A binder for this site on a bacterial putative pterin-4-alpha-carbinolamine dehydratase had to deal with mixed chemistry. The target's helical surface set greasy side chains among asparagines and a glutamate, while a neighbouring strand offered backbone groups for hydrogen bonding. The problem was to cover the nonpolar parts without leaving the polar ones short of partners.

The target sequence: MILAVCLSFSAGTPTRGSETFKDAAKLTSGQITQQLKTVPGWQLEGQQLRHTYEFENFVEAIAFVNLLVNPAESLGHHPDLMINYNRVTVSLSSHDAGGLTQKDFDLAKTISTIYQKKIN

The starting design, a 68-residue minibinder: FEYFWRTLRAEAPPDLRWTRPVFLRRDRRRDLYFYRLSYRYRLDGRDYDGAQLAIYDARRGEIFLRFE

A model of the two together, with the target as the first chain:
Amino acid sequence: MILAVCLSFSAGTPTRGSETFKDAAKLTSGQITQQLKTVPGWQLEGQQLRHTYEFENFVEAIAFVNLLVNPAESLGHHPDLMINYNRVTVSLSSHDAGGLTQKDFDLAKTISTIYQKKIN
Amino acid sequence: FEYFWRTLRAEAPPDLRWTRPVFLRRDRRRDLYFYRLSYRYRLDGRDYDGAQLAIYDARRGEIFLRFE
């Protein structure tokens, strides 16, 4: 019987049920593959998204680092950064979910946009 | 590390202000220096405080930043 489906009522307004894998849940391999298409240049390394940006010099690299603070604070999701002279390696993961979530890809998209805007 | 911090402060946008780093500790075996980088930022007309852990690898010239 479908009475227990009352639980699925909230989740099962069906096709909307596919929305359950949003930002709170760990993404599957297939979902990760699809999301990677939206963030060109980012690579999956273990359970992290990673991208290394290269700038003309150290000052430009640090300017980029500064631009990441407000977006990270606004989203409540923060990257790990490694700065090596003119290169900035950005790593994203969701430790509390045990893997990548939509938040990781959302932040990766935002960071990509910031980079594009900076070099233009 | 001093050059990094001065550059970080100099390149900060108007709505972000870094405070002088606070030395935390040194890992003598790995030649790493740990600092707290504190900042104040403005979002939606309000001021907030934030901090990051900075790990300076003096031998490699690398700086690792992570939120605390």

Every structure and outcome here was computed by a model, and none was confirmed by experiment.

At the start, the binder's first helix lay across target Phe58, Val59 and Ile62. Its first two strands met target Asn66, Val69 and Glu73, and its fourth paired backbone to backbone with target Leu81 and Ile83. In each round, a script changed the best design so far, called the parent.

Round 1 combined W18F and F67W. In the binder's first strand, Trp18 had hydrogen-bonded to target Asn66 and leaned on Val69, while Phe67 in its fourth strand rested against target His78. The variant was predicted to bind more weakly. Trp67 reached target Val69, His78, Pro79 and Leu81, but Phe18 only grazed Asn66, and binder Asp15 lost its hydrogen bond to target Asn70. Phenylalanine lacks tryptophan's ring NH donor, a plausible cost, though either change could have been responsible.

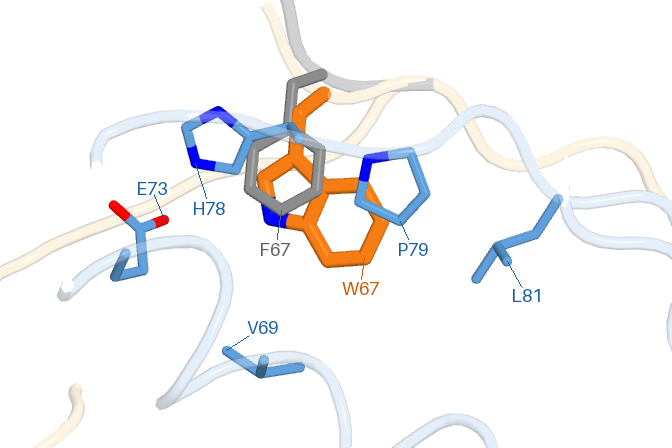
F67W near target Val69, His78, Pro79 and Leu81, with the old binder laid onto the new pose, the old side chain gray, the new one orange and target residues blue. In every panel, a dashed line is a polar contact in that particular model; the text follows the consensus of the predictions, so the two can differ.

Round 2 paired L43V, in the second strand, with L65M, in the fourth. Leu43 had touched target Ser74, and Leu65 had nestled against target Leu81 and Ile83. Predicted binding stayed about level, so the parent was kept. Val43 scarcely reached the target, while Met65 held the backbone bond to Leu81 and contacted target Val65 and Ile83. A flexible, nonpolar methionine seemed a reasonable substitute for leucine.

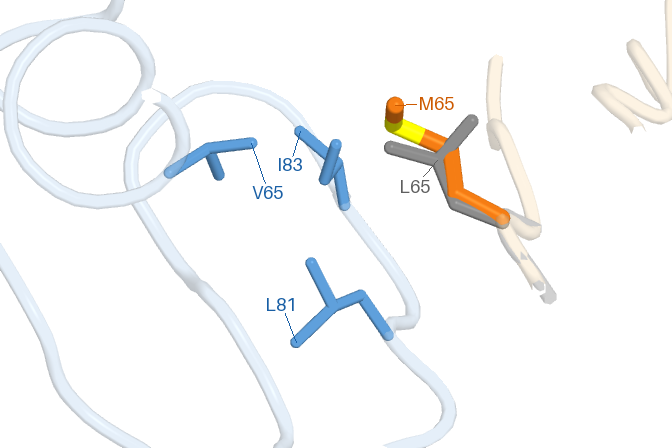
L65M beside target Val65, Leu81 and Ile83.

In round 3, Y3F altered the helix residue lying on target Phe58, and F67L replaced the ring next to target His78. The modelled interface neither improved nor deteriorated, and the parent stood. Both new side chains kept the same partners, suggesting that neither the hydroxyl at binder position 3 nor the ring at 67 was essential.

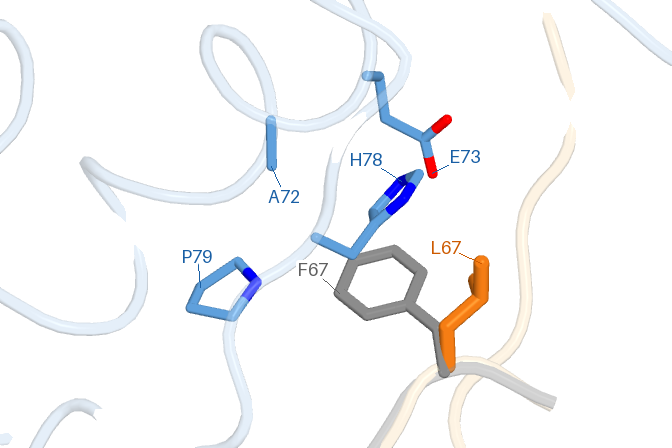
F67L with target Ala72, Glu73, His78 and Pro79.

Round 4 tried Y3R alone, putting a charged side chain where tyrosine had met target Phe58. By the model, this design was about as likely to bind as the parent, and it was not adopted. Arg3 still lay against Phe58, although binder Phe4 lost touch with target Ile83. Arginine's long stem and flat tip can both sit on an aromatic ring, which may explain the tolerance.

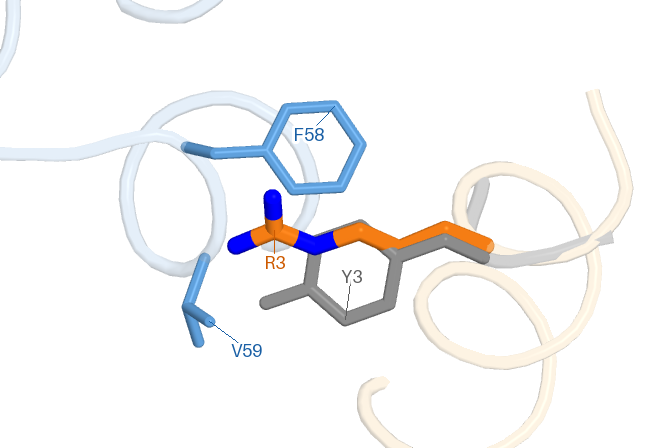
Y3R next to target Phe58 and Val59.

Round 5 made F64I in the fourth strand, where Phe64 had covered target Met82. The prediction hardly moved, leaving the parent in place. Ile64 covered the same methionine, so a branched aliphatic group apparently served as well as a ring.

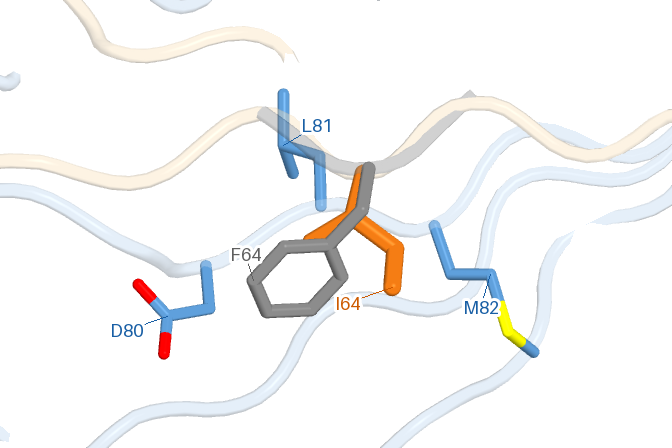
F64I alongside target Asp80, Leu81 and Met82.

Round 6 brought D15H to a binder loop whose aspartate had hydrogen-bonded to target Asn70. The result was a comparable predicted binder, and the parent stayed. His15 made no lasting contact with the target. The lost bond was probably worth little, as is common where water can take over.

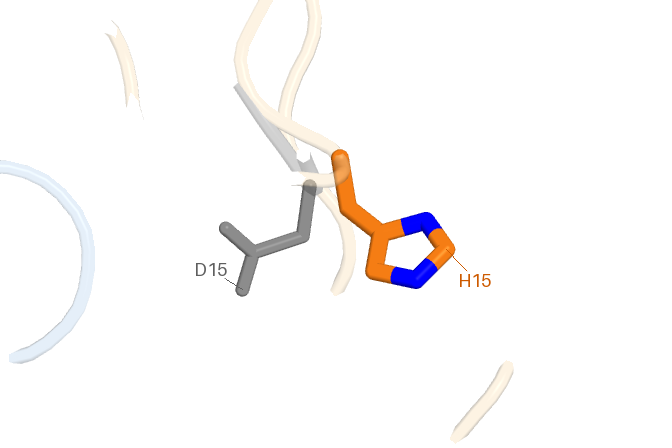
D15H, with the old binder laid onto the new pose and no target residue near enough to draw.

Round 7 joined P21F and Y41R. Pro21, in the first strand, had no stable target contact, whereas Tyr41, in the second, both touched and hydrogen-bonded to target Glu73. Predicted binding was much the same, and neither change was kept. Phe21 stayed off the target. Arg41 lay along Glu73 but bonded to target Asn70, and binder Leu43 left target Ser74. One polar contact may simply have replaced another.

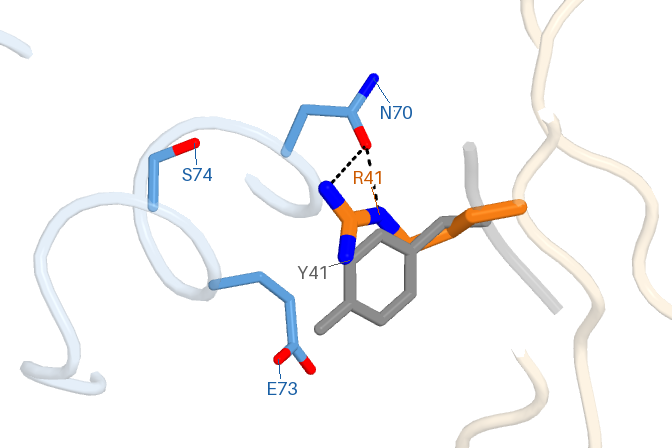
Y41R among target Asn70, Glu73 and Ser74.

Round 8 introduced E11N and Q52R. The helix residue Glu11 had rested on target Val59 and Ala63, while Gln52, in the third strand, only brushed target Val69. This design was predicted to bind more tightly and became the parent. Asn11 made a hydrogen bond involving backbone with target Asn66. Arg52 formed a salt bridge with target Glu73 and both touched and hydrogen-bonded to His78, while binder Phe4 slipped off target Ile83. The new polar contacts may have helped, but this round could not divide the credit.

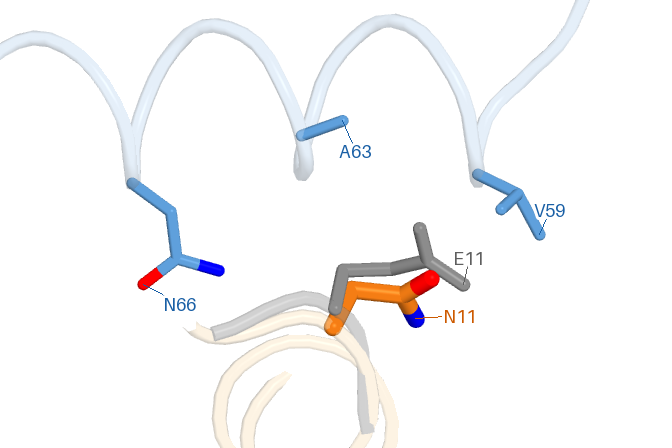
E11N with target Val59, Ala63 and Asn66.

Round 9 tested Y3L with L65Y, replacing the tyrosine on target Phe58 and the leucine against target Leu81 and Ile83. The modelled interface deteriorated sharply, and the pair was dropped. Leu3 still met Phe58, and Tyr65 kept its contact and backbone bond with Leu81 but lost Ile83. The whole binder shifted, and its Asn11 no longer bonded to target Asn66. Since position 3 had tolerated other residues, the likelier culprit was a tyrosine too bulky or polar for position 65.

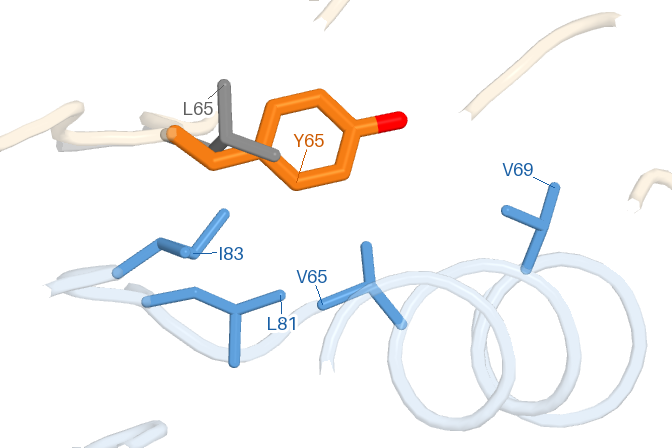
L65Y amid target Val65, Val69, Leu81 and Ile83.

Round 10 made the single change F4N in the helix, where the parent's Phe4 lay against target Phe58 and Ile62. The variant was a poorer predicted binder and was set aside. Asn4 retained only Phe58. A small polar amide presumably could not cover this greasy patch as the ring had.

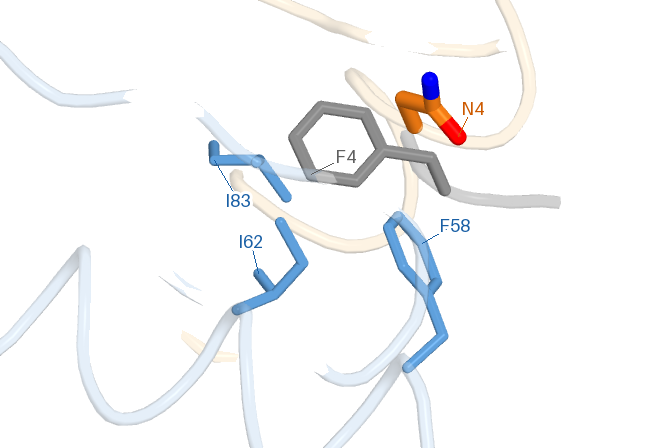
F4N facing target Phe58, Ile62 and Ile83.

In round 11, Y39K replaced a second-strand tyrosine that had contacted target Val69 and Glu73 and hydrogen-bonded to the latter. By the model, the design was less likely to bind, so the parent remained. Lys39 still touched Val69 and formed a salt bridge with Glu73. An exposed charge pair may have been poor compensation for a rigid ring that supplied both surface and a hydrogen bond.

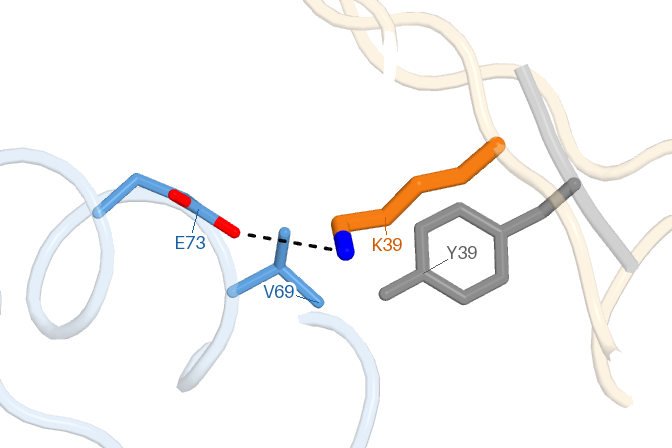
Y39K beside target Val69 and Glu73.

Round 12 applied R52M to the binder arginine that had engaged target Glu73 and His78. The modelled interface improved, and Met52 was carried forward. It gave up the salt bridge and hydrogen bond and merely skimmed target Val69. Elsewhere, binder Phe4 regained target Ile83, binder Asn11 reached target Ala63, and binder Glu62 hydrogen-bonded to target Asn84. Methionine may have let the rest of the interface settle better, and the arginine's polar contacts were evidently dispensable.

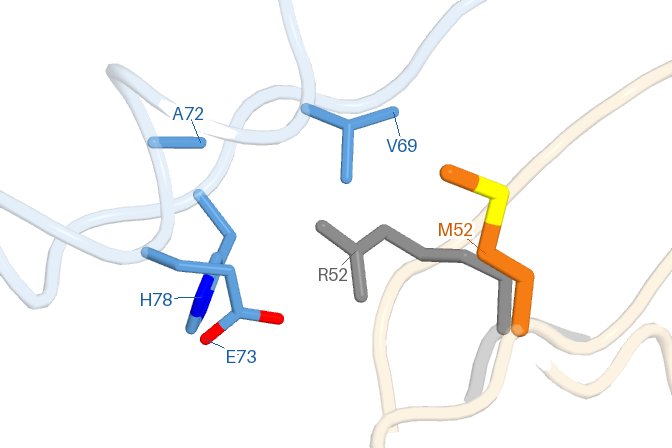
R52M near target Val69, Ala72, Glu73 and His78.

Round 13 tried N11E, restoring the original helix residue where asparagine had touched target Ala63 and bonded to Asn66. Predicted binding was essentially unchanged, and the parent kept Asn11. Glu11 returned to target Val59 and Ala63. The tie hinted that round 8 had owed more to position 52, although that position now held a different residue.

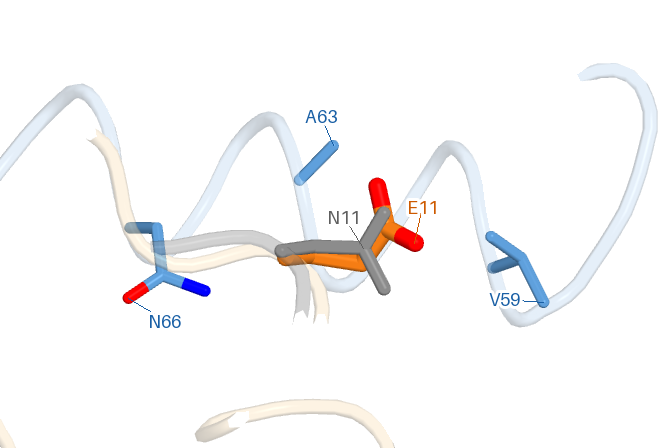
N11E with target Val59, Ala63 and Asn66.

Round 14 made P21L at the first-strand proline, which had no persistent contact with the target. The variant was a better predicted binder and became the parent. Leu21 had no such contact either, so the contacts did not explain the gain. Removing proline can help a strand, but phenylalanine here had brought no gain alongside Y41R, leaving that idea uncertain.

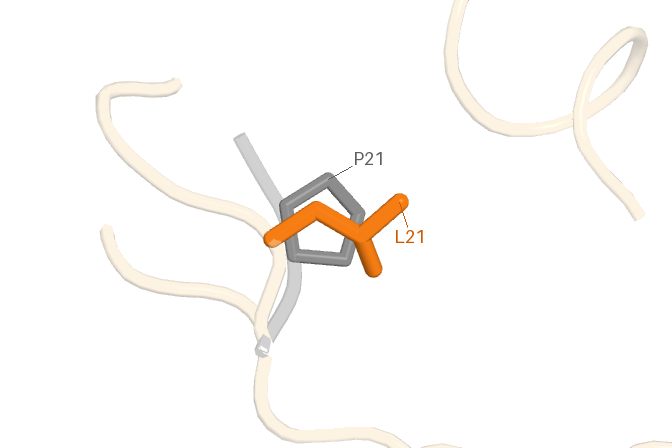
P21L, with no target residue close enough to be shown.

Round 15 put L65D in the fourth strand, where leucine had contacted target Leu81 and Ile83 and shared a backbone bond with Leu81. The design was far less likely to bind, by the model, and was discarded. It could not be placed reliably on the target, so there were no new contacts to read. Burying a carboxylate among nonpolar side chains is costly, which probably undermined the strand pairing.

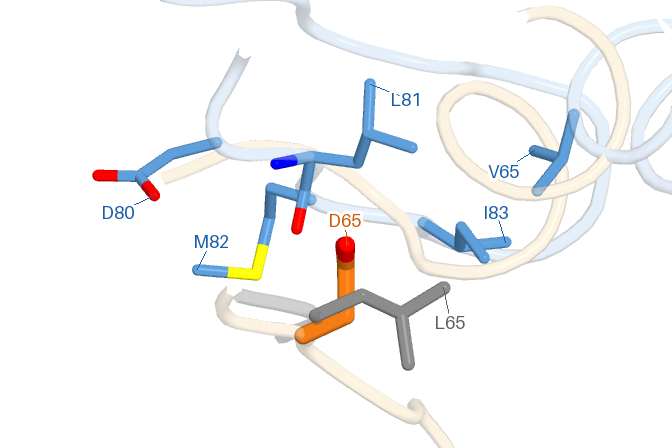
L65D, with the variant laid onto the earlier design's pose, near target Val65, Leu81 and Ile83.

Round 16 combined F4L and R66M. Binder Phe4 had spanned target Phe58, Ile62 and Ile83, and Arg66, in the fourth strand, had formed a salt bridge with target Asp80. Weaker binding was predicted, and the parent was retained. Leu4 kept Phe58 and Ile62 but missed Ile83, and Met66 hardly reached Asp80. Other contacts also went, including the hydrogen bond from binder Glu62 to target Asn84. Either the smaller side chain or the lost charge could have mattered, though Phe4 had left Ile83 before without an evident penalty.

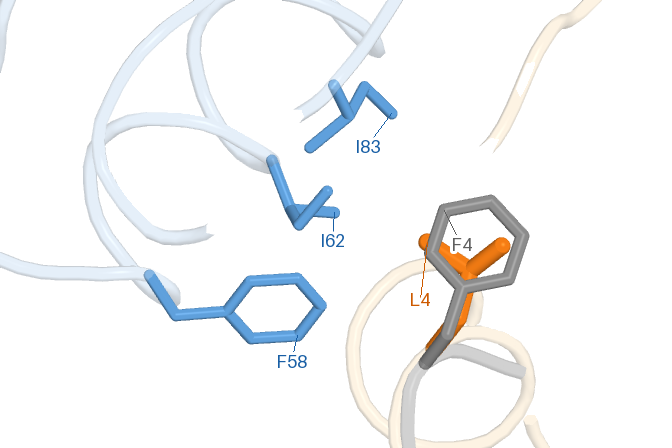
F4L facing target Phe58, Ile62 and Ile83.

The best design overall came from round 14 and carried E11N, P21L and Q52M. It was a far better predicted binder than the start, with a confidently modelled interface.

Its sequence: FEYFWRTLRANAPPDLRWTRLVFLRRDRRRDLYFYRLSYRYRLDGRDYDGAMLAIYDARRGEIFLRFE

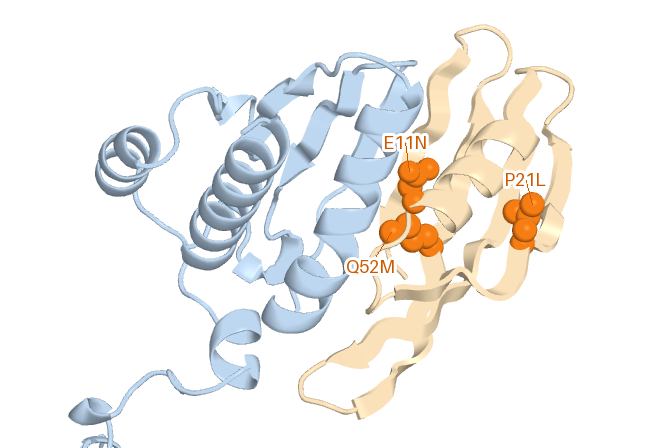
The whole final complex, with the target pale blue, the binder pale orange and the side chains that differ from the start as orange spheres.

For this target, the predictions favored a binder strand paired with target Leu81 and Ile83 through the backbones of binder Ile63 and Leu65. Position 65 suited a medium-sized nonpolar side chain, leucine or methionine. They also favored a large hydrophobic ring at binder position 4, over target Phe58 and Ile62, and tyrosine at 39, against target Val69 and Glu73. Binder Trp18, bonded to target Asn66, and Arg66, paired with target Asp80, looked worth keeping, although neither was changed alone.

Away from the main contacts, the model preferred methionine at binder position 52 and leucine at 21, while positions 3, 11, 15 and 64 tolerated alternatives. The predictions argued against a negative charge at 65 and probably a bulky ring there, against a small polar residue at 4, and against assuming that a salt bridge to target Glu73 would be worth more than the side chain it replaced.